# A minibinder for a Streptomyces DUF3558 domain-containing protein

Target sequence: MLLISCGGGGAKEGLADDYLCDLPSKSVEEEIVLKALGGEKARTTIFAQPSDLVARMEGRLGELASSEDATGTDVCLFQTPLMSGSKASVRISFQWAAPEKGKAAGRPLRDANRYVVNGLPAEANEGDVKLSFSCVMPGEKRAASRQAQLVGWVSLTGGPRKGPQREWDVQHVTLSYLMAQRTVEALGCEKKPLQGEPVVKPVGE

Starting binder sequence: MTEKEMEKILEKILEKIIELEGAKDKKELKKLFEILYDNQNILAEYARMDFGIDPDDKMIKFFKKVLSRIIKEV

A model of the two together, with the target as the first chain:
């Protein structure tokens, strides 16, 4: 049995401060973001450090008492460099939503293709990806979070869109899953959902 | 916070932005610094992200004063 070594919480190095928006060199995340931006560098804006993210997400969970979707929380923005001639961006955000059966929670996307990534429903169109998954938060929010789903958003503005839409959809759904893995870790979701390498499959040709 | 401390923070912010943007000569550096002077929200974002500091109006005004001086020197 793995004991919670979080009693040695100081054993974590500084990764928790930046890892939510970290794009390691040559990572799958970096390749996808840079391709979406159409360049070789990204300027990163971090909206929420892990403790801030937890506080904001916990605070917004109660909105589901009066709405099907809670206010979204921005986490990362990746943009073309300031001196670039082109303008493009990739925004990562998360929101609580009422659960749906058989498809991703949250507002449906217009003209979207449907996907499954490691059993989780996703939708993608030219400008947006959504991916829904369960995150049971520990503590006082356990019951409320169990009755909700998280929706991870990737929102894309500008940038090149060459080739078949299915090819970029797969890339963007992959990015959504990878960023969701980091968010799950930061939120402390019980049973550590979103294990494994993302495998994206289209639904209903 | 002293002016020396604020200037040091700005220097570290500028070093990070210069590296990211790849500005290598005087022309590119001047252009970059003019962009930052005109877009103080970007400086504030870096202060928050890298130093945990939410700069007040005094600090932003000081940053712009130093930037203006640097732009003239480049």
């Amino acid at each position: 049995m793995l004991l919670i070594s979080c009693g040695g919480g100081g054993a974590k190095e500084g990764l928790a401060d930046d890892y939510l928006c970290d794009l390691p060199s040559k990572s799958v995340e970096e390749e996808i973001v840079l391709k979406a931006l159409g360049g070789e560098k990204a300027r990163t804006t971090i909206f929420a450090q892990p403790s801030d993210l937890v506080a904001r997400m916990e605070g917004r969970l109660g909105e589901l008492a009066s709405s099907e979707d809670a206010t979204g929380t921005d986490v990362c923005l990746f943009q073309t460099p300031l001196m670039s001639g082109s303008k493009a961006s990739v925004r990562i955000s998360f929101q609580w939503a009422a659960p749906e059966k058989g498809k991703a929670a949250g507002r449906p996307l217009r003209d979207a293709n449907r996907y499954v990534v490691n059993g989780l429903p996703a939708e993608a169109n030219e400008g947006d990806v959504k991916l829904s998954f369960s995150c049971v938060m520990p503590g006082e929010k356990r019951a409320a979070s169990r009755q909700a789903q998280l929706v991870g958003w990737v929102s894309l503005t500008g940038g090149p869109r060459k080739g078949p839409q299915r090819e970029w959809d797969v890339q963007h759904v992959t990015l959504s899953y990878l960023m969701a893995q980091r968010t799950v870790e930061a939120l402390g979701c019980e049973k550590k959902p979103l294990q494994g390498e993302p495998v994206v499959k289209p639904v209903g040709e | 916070m002293t002016e020396k401390e604020m200037e040091k923070i700005l220097e570290k912010i500028l070093e990070k932005i210069i590296e990211l943007e790849g500005a290598k000569d005087k022309k590119e550096l001047k252009k970059l610094f003019e962009i930052l002077y005109d877009n103080q929200n970007i400086l504030a974002e870096y202060a928050r992200m890298d130093f945990g500091i939410d700069p007040d109006d005094k600090m932003i005004k000081f940053f712009k004063k130093v930037l203006s001086r640097i732009i003239k020197e480049v």

All structures and binding changes described here were computed predictions, not measurements.

## Helices 1 and 3 around target Arg43

The first variant combined the binder mutations Leu20→Trp, Glu21→Ile, Glu45→Lys and Met49→His, and ranked far worse than the starting design. In helix 1, Leu20 had rested against target Arg43, while Glu21 had hydrogen-bonded to the backbone of target Leu82 and Met83. In helix 3, Glu45 had grazed target Thr45, and Met49 had covered target Thr45 and Ile46. An isoleucine side chain cannot form hydrogen bonds, but with four mutations and no reliable placement of the binder, the cause remained open.

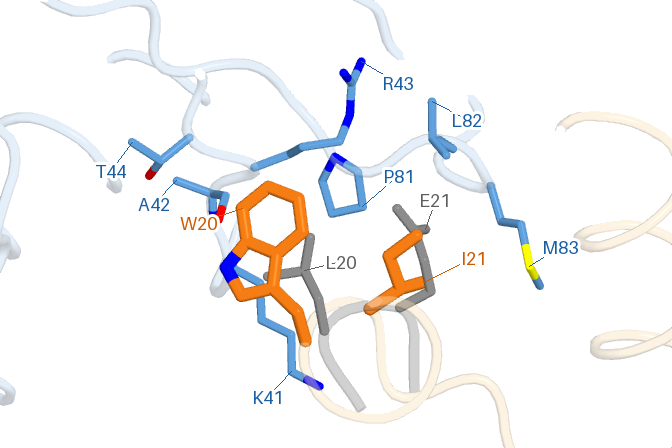
Glu21→Ile and Leu20→Trp laid onto the earlier pose near target Arg43, Leu82 and Met83, with old side chains gray, new ones orange and target residues blue. Each close-up shows one of several predicted models, with close polar atoms joined by dashes; only those that persist from model to model count as bonds in the text.

Leu20→Glu alone was predicted to bind worse. The leucine had lain against target Arg43 and made a backbone hydrogen bond to target Lys41. Glutamate could in principle pair with the arginine, but no dependable binding mode emerged. Complementary charge was apparently not enough in this background.

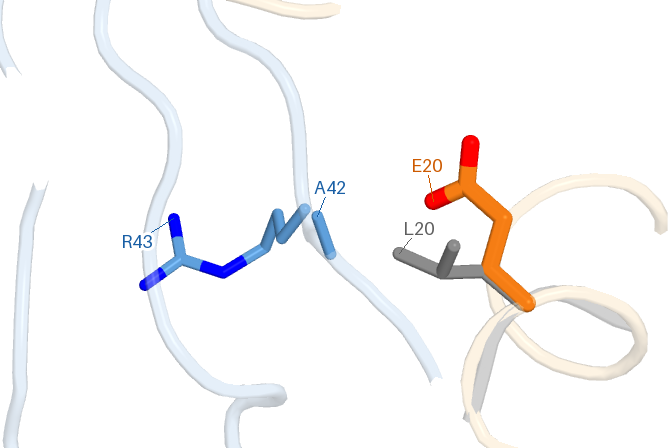
Leu20→Glu laid onto the earlier pose beside target Ala42 and Arg43.

With Tyr46→Glu, in helix 3, predicted affinity increased, and the variant became the incumbent, the design on which further mutations were made. The tyrosine had only brushed target Arg43, and the glutamate made no persistent contact. A negative charge may have suited the neighbourhood of the arginine, although no direct interaction explained the gain.

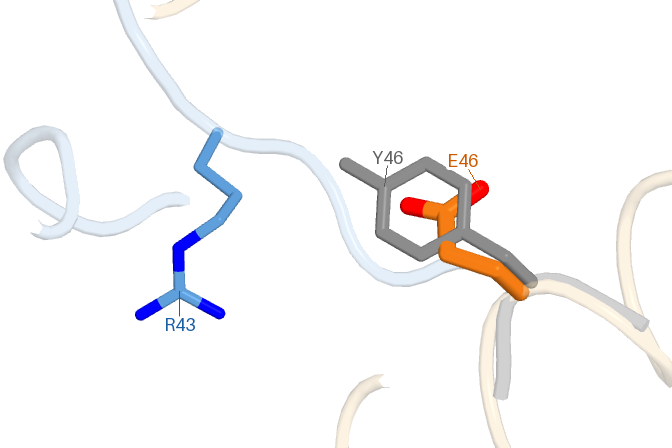
Tyr46→Glu shown with target Arg43.

Glu21→Arg was predicted to be strongly deleterious. Binder Glu21 had nestled against the target loop of Pro81, Leu82 and Met83, hydrogen-bonding to the backbone of the latter two. With arginine, the binder could not be placed reliably. A carboxylate accepts hydrogen bonds from backbone NH groups, whereas the longer, positive arginine side chain is a donor, so the mutation probably removed an anchor.

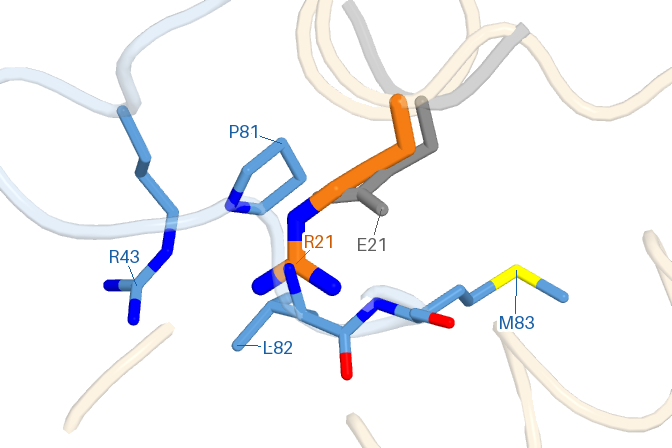
Glu21→Arg laid onto the earlier pose near target Arg43, Pro81, Leu82 and Met83.

## The target strand around Thr45

Glu45→Asp ranked better and was carried forward with Glu46. Both the old and the new side chain lay against target Thr45, so this helix 3 position kept its charge and its partner while losing one methylene group. The shorter, less flexible acid may have fitted more easily against the strand, but the contacts gave no clear reason.

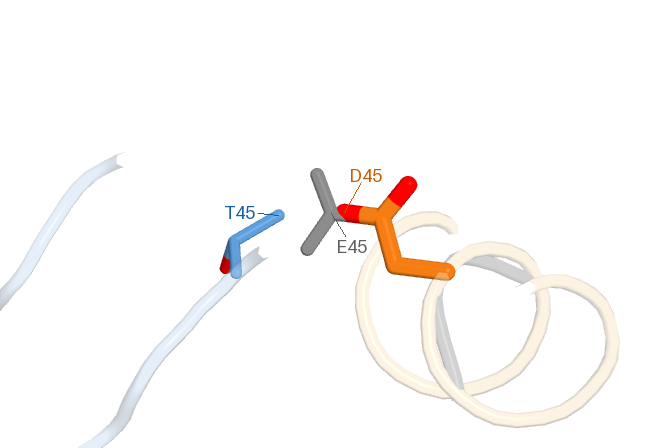
Glu45→Asp beside target Thr45, with the old binder laid onto the new pose.

Predicted affinity decreased sharply with Leu20→Lys. Like leucine, the lysine leaned on target Arg43, and it added a hydrogen bond to target Thr45, but it also brought two positive charges together. The binder shifted, and its Glu21 and Glu46 formed salt bridges with target Arg43. Meanwhile, binder Asp45 left target Thr45, binder Met49 left target Ile46, and binder Arg48 lost a hydrogen bond to that isoleucine's backbone. Repulsion and the loosening of helix 3 plausibly outweighed the new pairings.

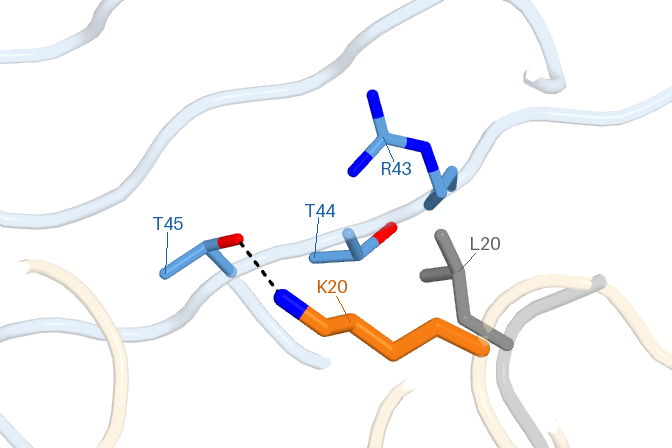
Leu20→Lys near target Arg43, Thr44 and Thr45, with the old binder laid onto the new pose.

## Helix 2 and the contacts of helices 1 and 3

Phe33→Tyr, in helix 2, ranked far worse than the incumbent. Neither ring touched the target consistently, yet the binder moved, parting its Asp45 from target Thr45 and its Arg48 from the backbone of target Ile46. The added hydroxyl may have disturbed the binder's own packing, an indirect effect that the contacts could not establish.

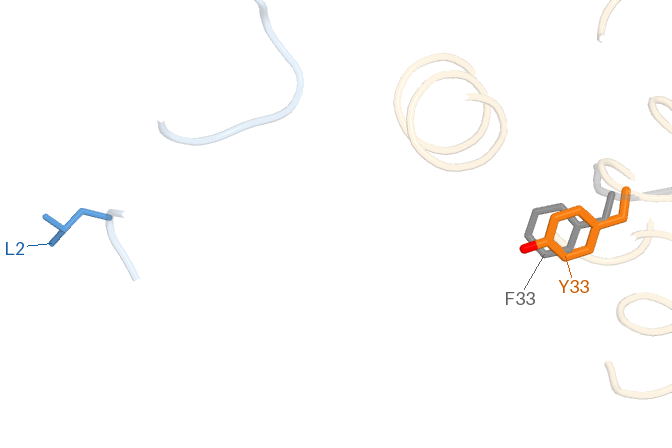
Phe33→Tyr shown with target Leu2.

A variant carrying Glu15→Phe, Leu20→Trp, Ile42→Val and Met49→His was predicted to bind much worse. Binder Trp20 kept the backbone hydrogen bond and spread across target Lys41, Ala42, Arg43 and Pro81, while binder Val42 still met target Leu82. However, Phe15 lost the glutamate's faint contact near the target's N-terminus, and His49 reached target Ile46 but no longer Thr45. The binder also shifted and lost its Arg48 hydrogen bond. Broader contact at one position thus did not ensure a better rank, though no single mutation could be blamed.

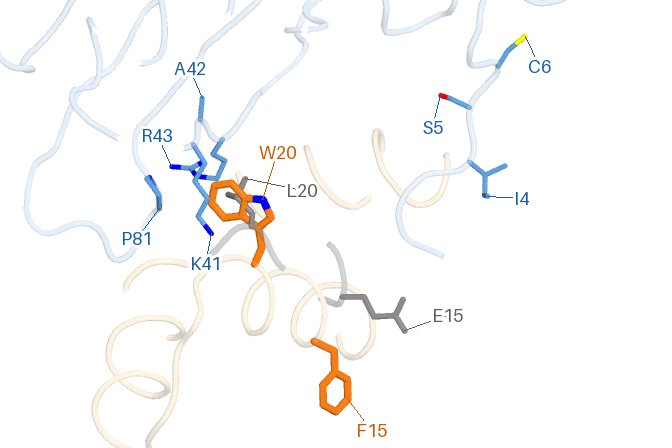
Leu20→Trp and Glu15→Phe with target Ile4 to Cys6, Lys41 to Arg43, and Pro81.

Together, Leu20→Glu, Arg48→Gln, Met49→Ser and Ile70→Leu ranked far worse. In an altered pose, binder Glu20 and Glu46 both formed salt bridges with target Arg43. Binder Gln48 and Asp45 settled against target Phe47, the aspartate leaving target Thr45, and binder Ser49 took over from Arg48 in hydrogen-bonding to the backbone of target Ile46. Position 70, in helix 4, had no lasting contact before or after. Polar side chains at 48 and 49 may have been poor partners for this nonpolar patch, but their effect was not isolated.

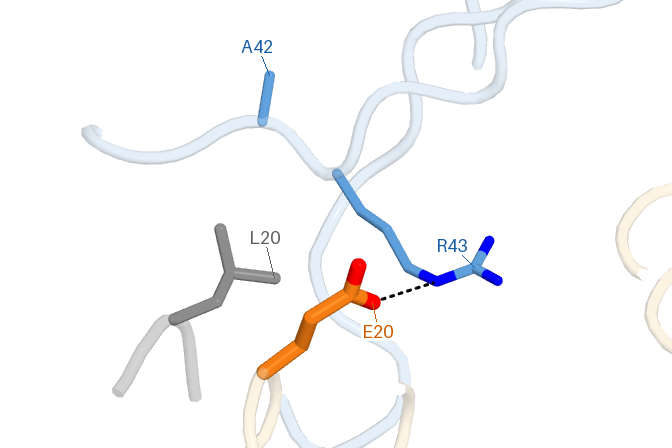
Leu20→Glu beside target Ala42 and Arg43.

On its own, Met49→Ala decreased predicted affinity. The long methionine had spanned target Thr45 and Ile46, whereas the alanine met target Phe47 as the binder repositioned. Binder Asp45 also moved from target Thr45 to Phe47, and binder Glu21 and Glu46 paired with target Arg43. These gains seemingly did not repay the loss of the methionine's packing and of the hydrogen bonds made by binder Leu20 and Arg48.

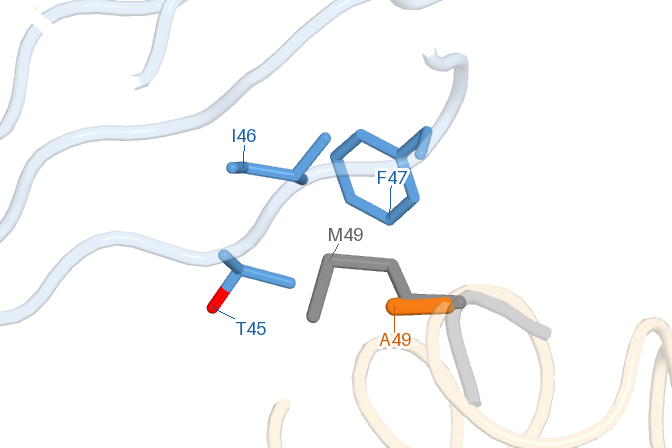
Met49→Ala near target Thr45, Ile46 and Phe47, with the old binder laid onto the new pose.

## Helix 1 at the rim of the interface

Ile17→Leu was predicted to bind far worse. The isoleucine had made only glancing contact with target Leu82, and the leucine had no stable partner on the target. Elsewhere, binder Leu32 lost touch with target Leu82, and binder Arg48 lost its bond to target Ile46. Because the two isomers differ only in branching, side-chain shape here may have helped to position the neighbouring helices.

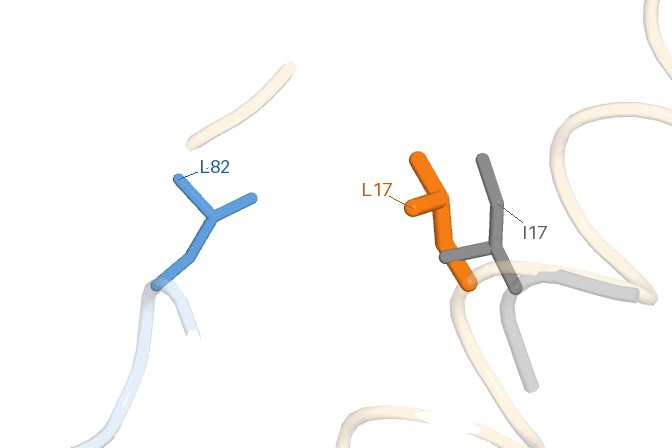
Ile17→Leu shown with target Leu82.

Glu11→Gln was predicted to be neutral and was not kept. The glutamate had skimmed target Ile4, and the glutamine held no regular contact. Although the pose changed, the charge at this peripheral position appeared to matter little.

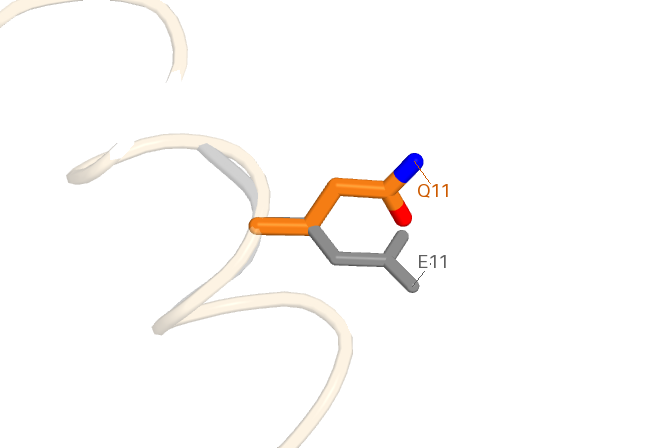
Glu11→Gln with the old binder laid onto the new pose and no target residue close enough to draw.

## The surface spanning target Arg43, Phe47 and Leu82

The combination of Leu20→Glu, Asn39→Asp, Arg48→Val and Met49→Ala ranked better, and all four joined Asp45 and Glu46 in the incumbent. Binder Glu20 exchanged the leucine's contacts for a salt bridge with target Arg43. As the pose shifted, binder Val48 and Ala49 both came against target Phe47, replacing the earlier contacts with the strand. Binder Asp45 moved from target Thr45 to Phe47 and Leu77, and binder Ile35 gained contact with target Met83. Position 39, in a binder loop, had no consistent partner in either form.

Leu20→Glu and Met49→Ala had each ranked worse as single mutations, so their value apparently depended on context. The variant with Gln48 and Ser49 had also reached target Phe47, which suggested that small nonpolar groups suited the ring better. Those two variants differed at positions 39 and 70 as well, however, so the credit belonged to the whole set.

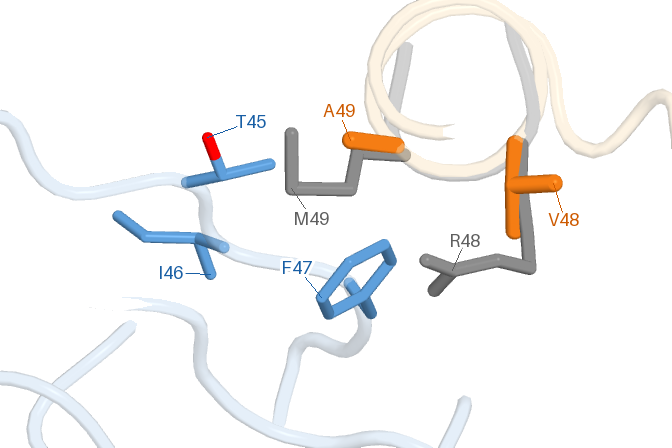
Met49→Ala and Arg48→Val near target Thr45, Ile46 and Phe47, with the old binder laid onto the new pose.

Ile42→Met, in helix 3, ranked far worse than this new incumbent. Both side chains touched target Leu82, but in the variant binder Lys16 lay close to the like-charged target Arg43. That repulsion, or a poorer fit of flexible methionine in place of branched isoleucine, may have contributed.

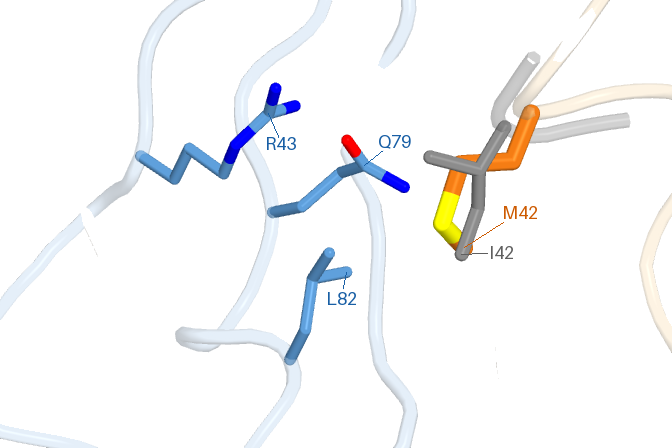
Ile42→Met with target Arg43, Gln79 and Leu82.

Ile17→Val, Lys31→Tyr, Ile35→Val and Asp45→Glu were jointly predicted to be deleterious. Binder position 17 stayed marginal, Tyr31 met target Met83 as the lysine had, and Glu45 kept the aspartate's contacts with target Phe47 and Leu77 and its salt bridge to target Arg91. Binder Glu21 gained a salt bridge with target Arg43. The clearest loss was at binder position 35, where isoleucine had engaged target Leu82 and Met83 but valine scarcely reached the former. Thinner packing on this loop was a plausible cause, though it was not tested alone.

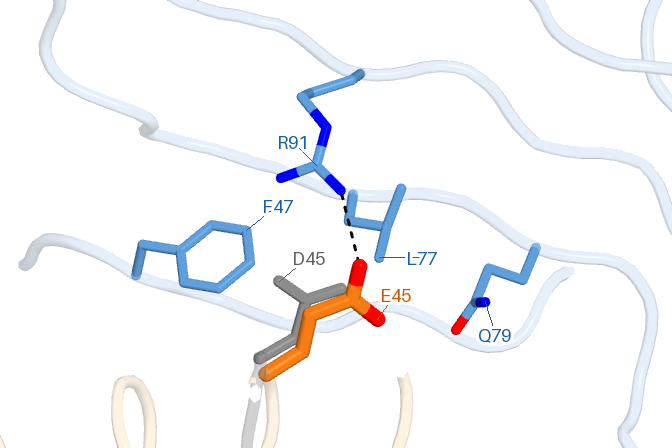
Asp45→Glu with target Phe47, Leu77, Gln79 and Arg91.

## The interface as a whole

The best design carried Leu20→Glu, Asn39→Asp, Glu45→Asp, Tyr46→Glu, Arg48→Val and Met49→Ala. It ranked far better than the start, and its interface was predicted with confidence.

Final binder sequence: MTEKEMEKILEKILEKIIEEEGAKDKKELKKLFEILYDDQNILADEAVADFGIDPDDKMIKFFKKVLSRIIKEV

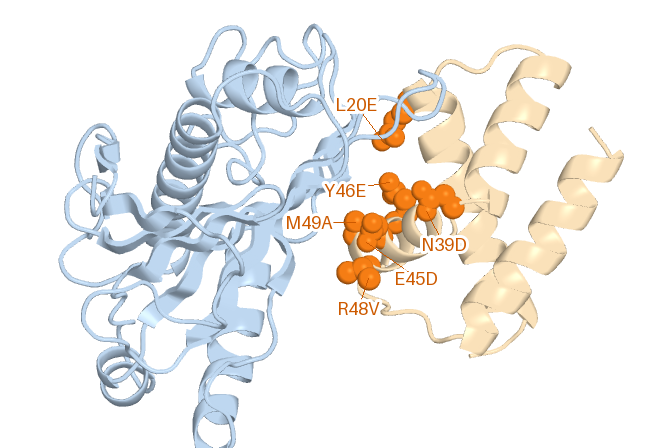
The final complex, with the target pale blue, the binder pale orange and side chains that differ from the start as orange spheres.

At the target's Pro81–Met83 loop, the predictions favored binder Glu21 as a hydrogen-bond acceptor, with branched nonpolar Leu32, Ile35 and Ile42 against target Leu82, and binder Glu28 and Lys31 alongside target Met83. Opposite the target's arginines they favored acids: binder Glu20 and Glu46 for Arg43, and the short binder Asp45 for Arg91. Target Phe47 was met by small nonpolar Val48 and Ala49, which were favored as a set with binder Glu20 and Asp39.

The predictions argued against positive charge at binder positions 20 and 21, and against introducing Glu20 or Ala49 alone. They also disfavored seemingly conservative replacements of binder Ile17, Phe33 and Ile42, where the original shape appeared to matter even when direct contact with the target was limited or absent.